Designing a small binder for a luciferase-like domain

The target is a luciferase-like domain-containing protein from the Terrabacteria group. The site combines exposed strand edges, which can pair with a binder's backbone, with hydrophobic side chains on nearby helices and loops.

Target sequence: MNVYWMWYLWGGLQSITQLEHRKFQMKYGVVMRTDIDLRTLPTLAYETEQAGWDGFFIWDGFLGPNPAVLLATVAMQTHRIRFGTMLTPPSRRRPWDLASEAATLDQLSNGRVILPFGLGAAEDLGFASVGEVTDRKLRAQLLDESIDILRGLWRGTPLTFDGNHYHIHGATLSVTPVQSPSIPIWVVGAWSREKSMRRVLRCDGIIPTKMTPDGSVGAC

The starting binder has 63 residues, with a helix and two strands: MTPEELYEKIEEKVKKNKKPIEEAIKKLKENFKIEKIIVVPWFSIDKEDNDFDVFIFVELKEK

The two are predicted to dock like this:
């Protein structure tokens, strides 16, 4: 995406933002692809913020550019905009590494990071190529335990956690979030599924399981 | 809160804001070449300081 495209977005976005944003009922974000010249990403984040957008979110593609490294550059080049991934499957991450990473981004940005979580696409054949978990039910269990572990570690006190998959004995995270009560976690949810709705009770937002260009519910 | 209470709260919020959300999506589509739209109901980190109901994301098409 080049500078002229961003100026075009500026004109259209400012018109929409002025009309829709006056009561804080709606916020607007960009999901930025990362199959671009990565050196341009910090500048794009700055320009997106200057155009009046509320969010700058990037892909977390398996075996793609590292999103935490990219988001660190976003944090340092911006001062207002919220940022994160769209989206991260915690099942392919160690929860303690993710907790440290997110808390670090939160401190660097003075409280602007958001963590959107999902299971990843079943069609992501790359998971199997390195021995990552592919089973959807298992990935969902890992997601649930990861949320608990993240919130436990972010308290900054010793965490003991004994789940079906993760076992933690008195671990303490030395970096903690600045956001209160914590870093927002959004989760992918299906409206009618009881297990999915119970997960949402422990989170701050719902990402639909499907979304299409016309705004209807579709594949995520 | 119970799952049922959360569901009712989210459903009420969605119904209340259905028309504004649909109009915002229509305006976005009229102004941008959009690959994908994601609507995230946001029910609060701090409910009093974050008085907004949705975050609307666009993923833009390549030129």
């Amino acid at each position: 995406m080049n500078v002229y495209w961003m100026w075009y977005l500026w004109g259209g976005l400012q018109s929409i933002t002025q009309l829709e944003h006056r009561k804080f009922q709606m916020k607007y974000g960009v999901v930025m692809r990362t199959d671009i010249d990565l050196r341009t990403l910090p500048t794009l984040a700055y320009e997106t913020e200057q155009a009046g957008w509320d969010g700058f979110f990037i892909w977390d593609g398996f075996l793609g550019p590292n999103p935490a490294v990219l988001l660190a550059t976003v944090a340092m080049q911006t001062h207002r905009i919220r940022f994160g991934t769209m989206l991260t499957p915690p099942s392919r991450r160690r929860p303690w590494d993710l907790a440290s990473e997110a808390a670090t981004l939160d401190q660097l940005s003075n409280g602007r990071v958001i963590l959107p979580f999902g299971l990843g696409a079943a069609e992501d054949l790359g998971f199997a190529s390195v021995g990552e978990v592919t089973d959807r039910k298992l990935r969902a269990q890992l997601l649930d335990e990861s949320i608990d572990i993240l919130r436990g570690l972010w308290r900054g006190t010793p965490l003991t956690f004994d789940g079906n998959h993760y076992h933690i004995h008195g671990a303490t995270l030395s970096v903690t979030p600045v956001q209160s009560p914590s870093i927002p976690i959004w989760v992918v949810g299906a409206w009618s599924r009881e297990k999915s709705m119970r997960r949402v009770l422990r989170c701050d937002g719902i990402i639909p399981t499907k979304m299409t260009p016309d705004g209807s519910v579709g594949a995520c | 809160m119970t799952p049922e209470e959360l569901y009712e709260k989210i459903e009420e919020k969605v119904k209340k804001n259905k028309k504004p959300i649909e109009e915002a999506i229509k305006k976005l589509k009229e102004n941008f070449k959009i690959e994908k739209i994601i609507v995230v109901p946001w029910f609060s980190i701090d409910k009093e300081d974050n008085d907004f109901d949705v975050f609307i994301f666009v993923e833009l098409k390549e030129k």

All structures and binding effects here are computed, not measured. Each mutant is built on the best design so far, the parent, and the mutations are always in the binder.

1. Does binding go up, down or stay flat with Tyr7 to Phe, Val58 to Ile, Glu59 to Leu and Glu62 to Gln? Tyr7 rests on target Trp191 and Met197, and Glu59 hydrogen-bonds to target Trp59. Down, in the prediction. Ile58 keeps the strand pairing, but Phe7 has no lasting contact and the hydrogen bond disappears. Either loss may contribute.

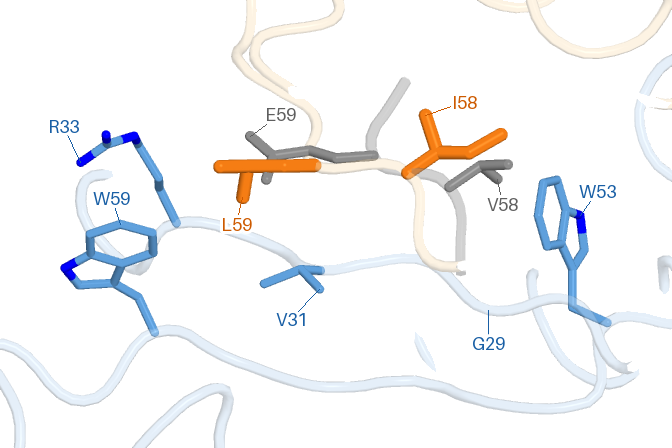
Val58 to Ile and Glu59 to Leu near target Val31, Trp53 and Trp59, with old side chains gray, new ones orange and target residues blue. The close-ups each come from a single predicted structure, whose polar contacts are dashed; a bond that most other predictions lack is treated as absent in the text.

2. Were the binder to carry Ile38 to Gln, Phe52 to Tyr, Val54 to Ile and Phe55 to Gln, how would it fare? Ile38 touches target Met86, and Phe55 nestles against target Tyr28 and Trp186. Likely far worse than the parent. No reliable binding arrangement emerges, perhaps because polar glutamines suit these hydrophobic contacts poorly.

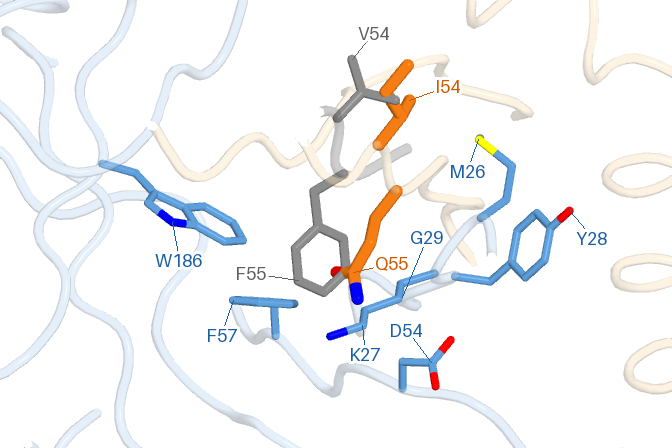
Phe55 to Gln and Val54 to Ile near target Met26, Tyr28 and Trp186.

3. With Met1 to Trp, Pro3 to Gln, Ile25 to Leu and Phe52 to Asp, does the mutant retain, exceed or fall short of the parent's binding? Met1 and Pro3 touch target Leu201, and Phe52 touches target Phe24. It is predicted to fall short. Asp52 gains a salt bridge to target Arg22, but the helix leaves target Val200 and Leu201, which may cost more.

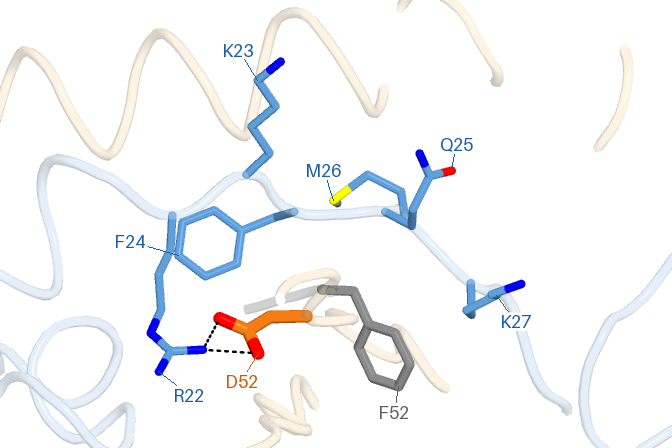
Phe52 to Asp near target Arg22, Lys23 and Phe24.

4. Which way does binding move with Phe32 to Leu, Trp42 to Ile, Ile45 to Leu and Asn50 to Trp? Phe32 lies against target Leu9, Trp42 against target Ile114 and Trp186, and Ile45 against target Pro181. Upward, as modelled, and this mutant becomes the parent. The binder shifts: Leu32 meets target Trp53, Ile42 keeps Trp186, and Leu45 reaches target Leu201, while position 50 still has no regular partner. Smaller side chains at 32 and 42 may fit better, though no mutation is tested alone.

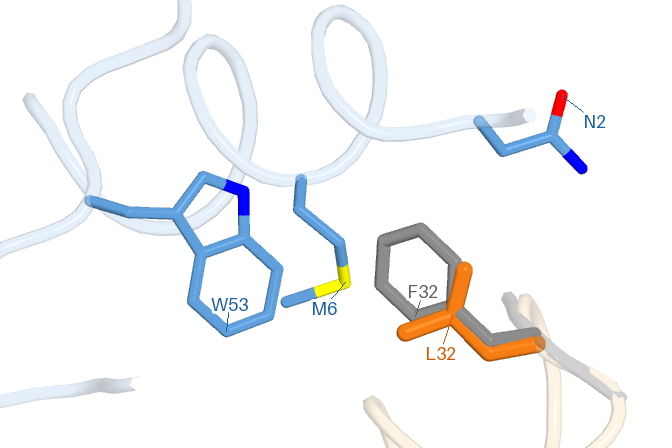
Phe32 to Leu near target Met6 and Trp53, with the binders superposed.

5. Could you say whether the binder attaches better after Ile21 to Thr, Leu28 to Asn, Glu59 to Asn and Glu62 to Arg? Ile21 touches target Phe24, Leu28 touches target Tyr28, and Glu62 now pairs with target Arg33. No, it is expected to attach far less well. Its placement becomes uncertain, plausibly because two hydrophobic contacts turn polar and an attractive charge turns repulsive.

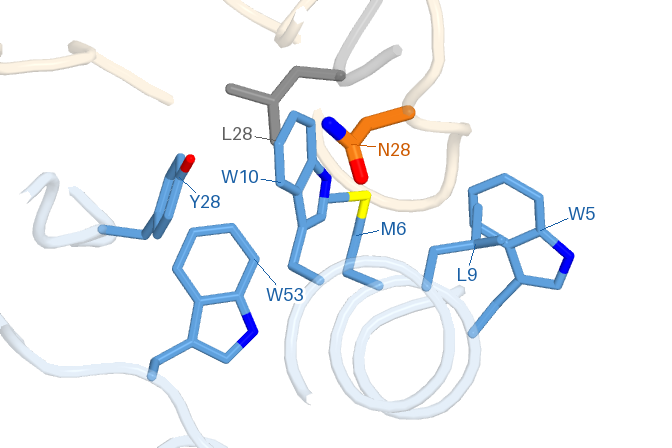
Leu28 to Asn near target Met6, Trp10 and Tyr28, with the binders superposed.

6. Is it up, down or flat for Pro3 to Phe, Glu11 to Ala, Ala24 to Ile and Ile42 to Arg? Pro3 sits by target Leu201, Ala24 by target Met26 and Tyr28, and Ile42 by target Trp186. Sharply down, by prediction. The complex has no dependable structure. Crowding at 3 or 24, or burying a charge at 42, could be responsible.

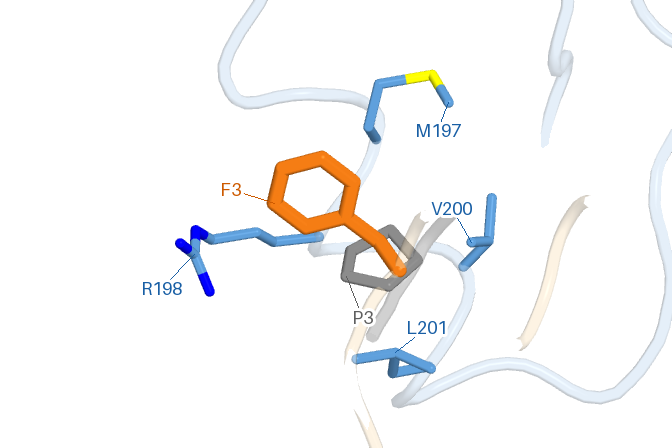
Pro3 to Phe near target Met197, Arg198 and Leu201, with the binders superposed.

7. How would a binder with Glu22 to Ile, Ala24 to Glu, Phe43 to Ile and Glu59 to Val compare? Phe43 covers target Cys203 through Ile206, and Ala24 tucks against target Met26 and Tyr28. Likely worse than the parent. Ile43 keeps its backbone hydrogen bond but touches only target Asp204, and Glu24 finds no stable partner. The reduced packing may explain the drop.

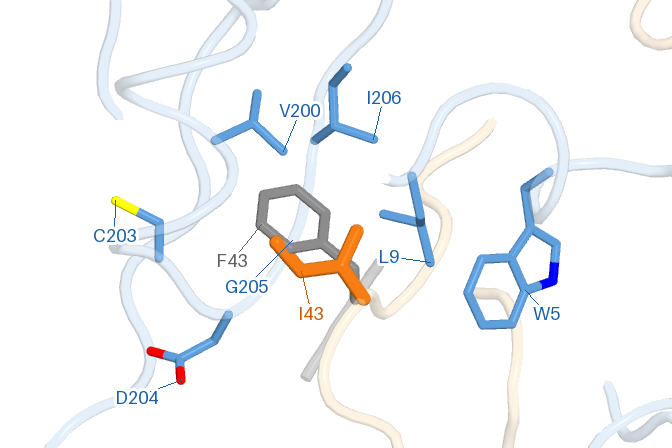
Phe43 to Ile near target Asp204, Gly205 and Ile206.

8. Do Asn31 to Leu, Val40 to Ser, Phe55 to Trp and Ile56 to Leu retain, exceed or fall short of the parent's binding? Val40 contacts target Trp186 and Ile207, while Phe55 and Ile56 flank target Tyr28. The computed binding falls short. Trp55 and Leu56 preserve their positions' contacts, but Ser40 loses its own, and the first strand's backbone bonds to target Asp204 and Ile206 vanish. That strand may need a hydrophobic anchor at 40.

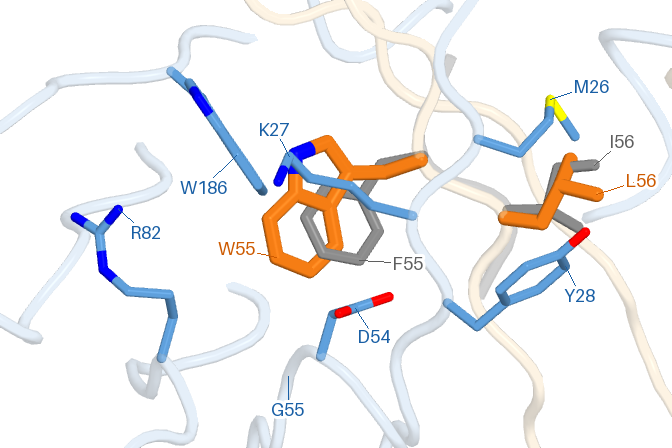
Phe55 to Trp and Ile56 to Leu near target Met26, Tyr28 and Trp186.

9. In which direction do Asn31 to Glu and Ile56 to Leu take binding? Asn31 grazes target Asn2 and Trp5, and Ile56 pairs with target Lys27 and Gly29. Steeply downward, in the model. No convincing placement is found. Leu56 kept its contacts in mutant 8, which casts suspicion on Glu31 without isolating it.

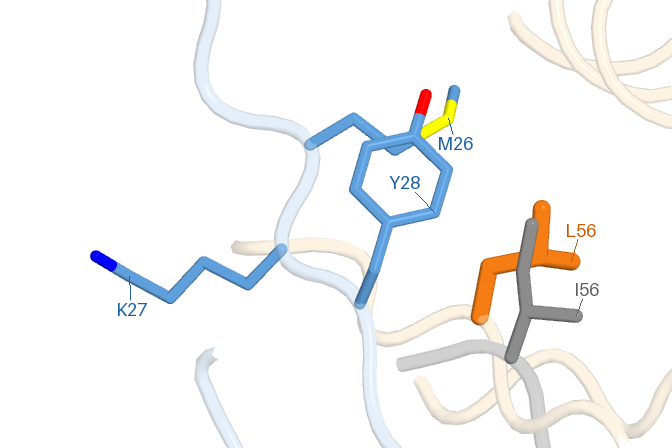
Ile56 to Leu near target Met26, Lys27 and Tyr28.

10. Does the binder attach better after Tyr7 to Ala and Ser44 to Glu? Tyr7 now lies against target Met197, Val200 and Ile206, while Ser44 has no regular partner. No, predicted attachment is far weaker. Glu44 forms a salt bridge with target Arg82, but Ala7 only brushes the target. The missing ring may leave the helix poorly anchored.

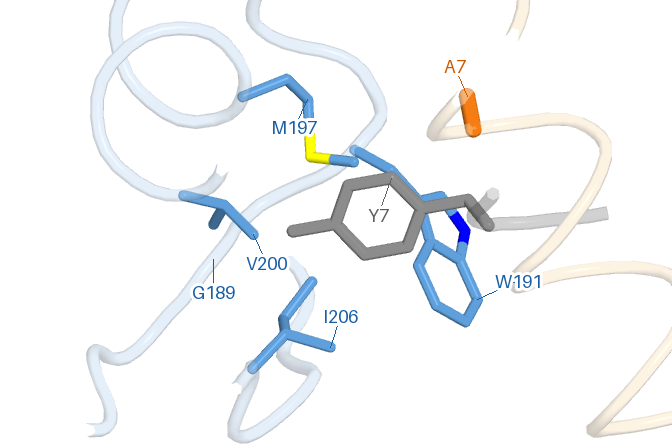
Tyr7 to Ala near target Trp191, Met197 and Val200.

11. Does binding rise, fall or hold with Tyr7 to Ser, Ile25 to Glu, Asn31 to Lys and Val54 to Leu? Tyr7 holds the same hydrophobic patch, and Val54 pairs with target Gln25 and Lys27. It is predicted to fall a long way. Ser7 hydrogen-bonds to the backbone of target Trp191 but packs less, and Leu54 loses the Gln25 pairing. Both helix and strand may be loosened.

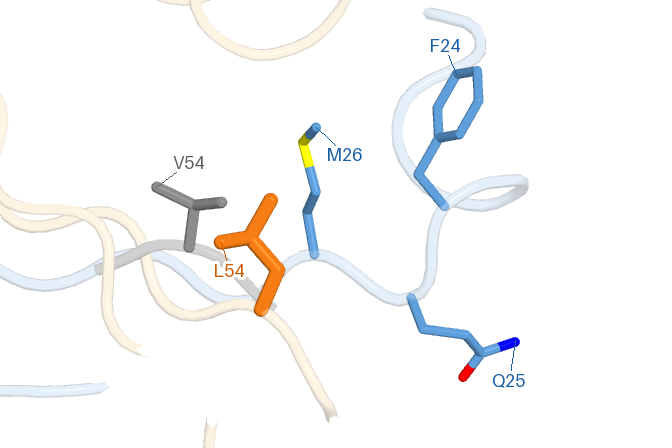
Val54 to Leu near target Phe24, Gln25 and Met26.

12. Were the binder to carry Lys13 to Tyr and Asn31 to Thr, how would it fare? Lys13 has no lasting target contact, and Asn31 only slight ones. Likely far worse than the parent. Tyr13 reaches target Phe24, but the binder moves, pulling Val40 off target Trp186 and Ile207. The new contact may come at the first strand's expense.

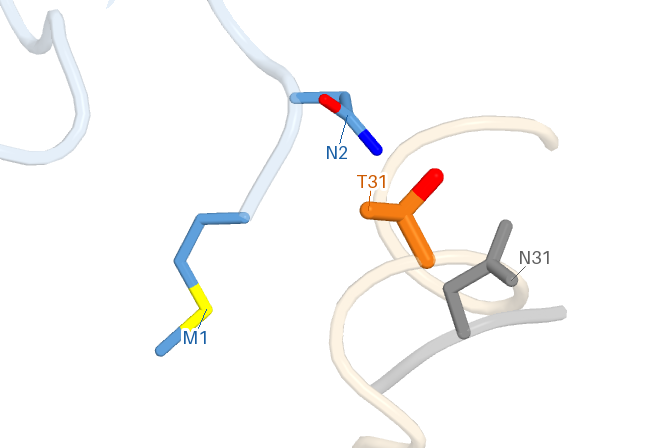
Asn31 to Thr near target Met1 and Asn2, with the binders superposed.

13. Does Val14 to Tyr retain, exceed or fall short of the parent's binding? Val14, on the helix, makes no consistent target contact. It exceeds it in the prediction, and this mutant becomes the parent. Tyr14 has no consistent contact either, but the binder resettles, bringing Asn31 and Leu32 against target Leu9. The benefit may be indirect.

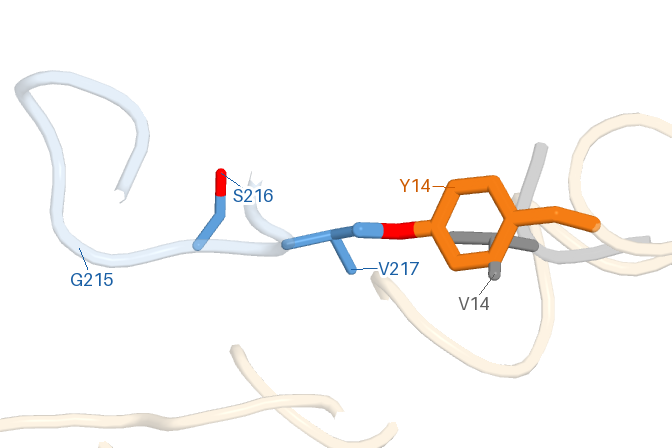
Val14 to Tyr near target Gly215, Ser216 and Val217.

14. Which way does binding move with Lys29 to Leu? Lys29 just skims target Asp214 and Gly215. Far downward, as computed. The binder no longer has a well-defined position. Lysine's positive charge may be useful near Asp214, though so slight a contact hardly explains the size of the effect.

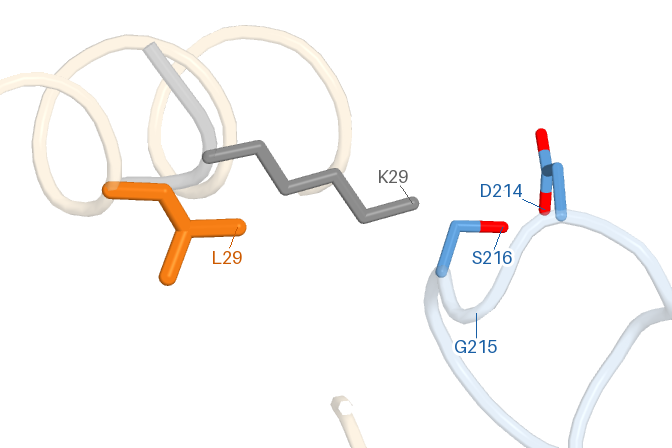
Lys29 to Leu near target Asp214 and Gly215, with the binders superposed.

15. Could you say whether Pro3 to Gly, Pro20 to Val, Lys29 to Asn and Phe52 to Tyr improve attachment? Pro3 fits against target Met197, Arg198 and Leu201, and Phe52 against target Phe24. No, the mutant is expected to attach less well. All four new residues make little or no contact, and Leu6 leaves target Val200 and Leu201. Flexible glycine may unsettle the start of the helix.

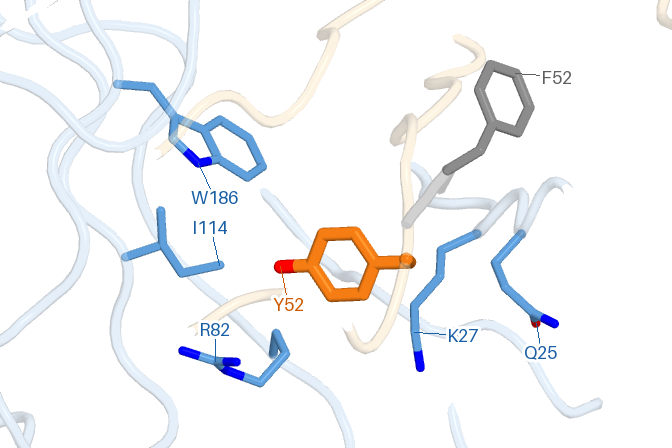
Phe52 to Tyr near target Gln25, Lys27 and Arg82, with the binders superposed.

16. Is binding up, down or flat with Ile21 to Met? Ile21 leans on target Phe24. Far down, by prediction. Met21 keeps Phe24 and adds target Met26, while Tyr7 loses target Met197 and Asn31 loses target Leu9. These modest changes do not readily explain the drop, although branched isoleucine may give a firmer fit.

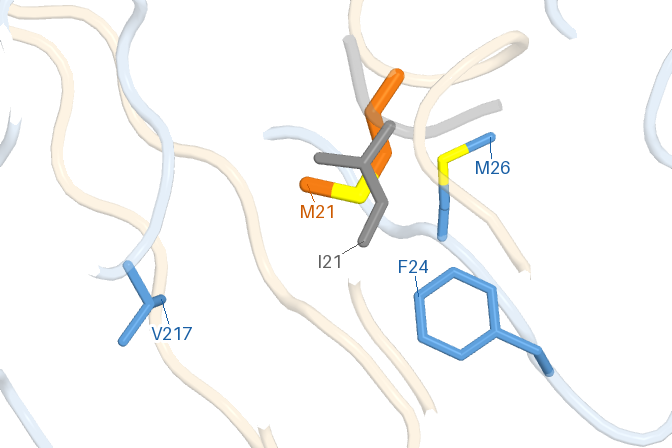
Ile21 to Met near target Phe24, Met26 and Val217.

17. How would the binder fare with Tyr14 to Gln, Phe43 to Leu, Asp49 to Asn and Phe55 to Leu? Phe43 spans target Val200 and Asp204 through Ile206, and Phe55 sits against target Tyr28 and Trp186. Likely far worse than the parent. No trustworthy arrangement is found. Leucine may be unable to replace the broad rings, and the helpful Tyr14 is gone too.

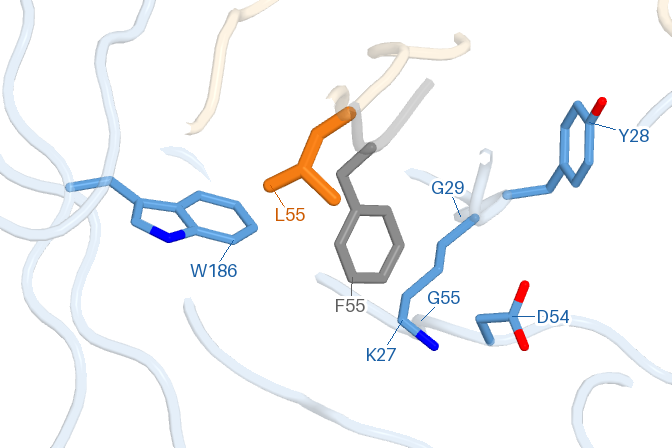
Phe55 to Leu near target Tyr28, Gly55 and Trp186, with the binders superposed.

18. With Leu6 to Met and Glu59 to Tyr, does binding match, exceed or fall short of the parent's? Leu6 touches target Val200 and Leu201, and Glu59 touches target Trp59. It is predicted to exceed it, so both mutations are kept. Met6 holds the same partners, Tyr59 lies against target Val31, and Glu4 gains target Lys195. Either mutation may improve the hydrophobic fit.

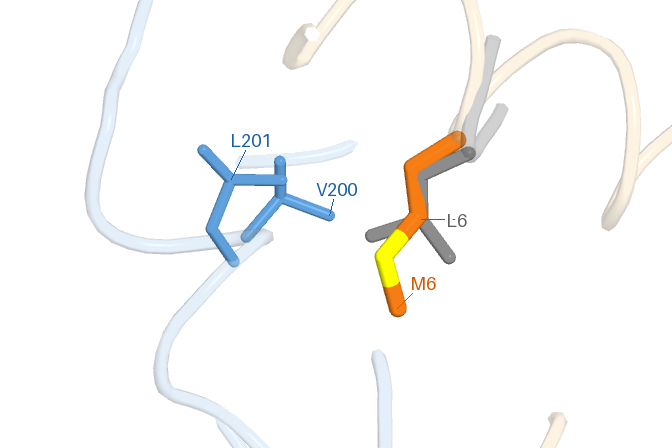
Leu6 to Met near target Val200 and Leu201.

Mutant 18 is the best design overall, with predicted binding far better than the start and a confidently modelled interface. It carries the mutations from mutants 4, 13 and 18.

Final sequence: MTPEEMYEKIEEKYKKNKKPIEEAIKKLKENLKIEKIIVVPIFSLDKEDWDFDVFIFVYLKEK

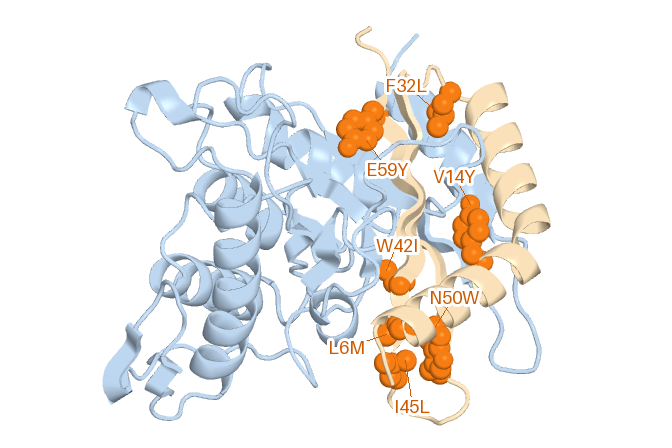
The final complex, with the target pale blue, the binder pale orange and side chains that differ from the start as orange spheres.

The predictions favor a binder that pairs with both target strand edges: binder residues 54, 56 and 58 along target Gln25 to Val31, and 41 and 43 with target Ile206 and Asp204. They favor hydrophobic side chains over these pairings, with rings at Phe43, Phe55, Phe57 and Tyr59, and compact Val40 and Ile42 against target Trp186.

On the helix, they favor Pro3, Met6 and Tyr7 against the target's Trp191 to Leu201 region, Ile21 on target Phe24, and small Ala24 with Leu28 on target Tyr28. Tyr14, which in the final model hydrogen-bonds to the backbone of target Gly215, is also favored.

They disfavor leucine at 29 and methionine at 21, each tested alone. With less certainty, since the mutations came in groups, they disfavor replacing Asn31, shrinking Tyr7, Phe43 or Phe55, and trading hydrophobic packing for polar contacts.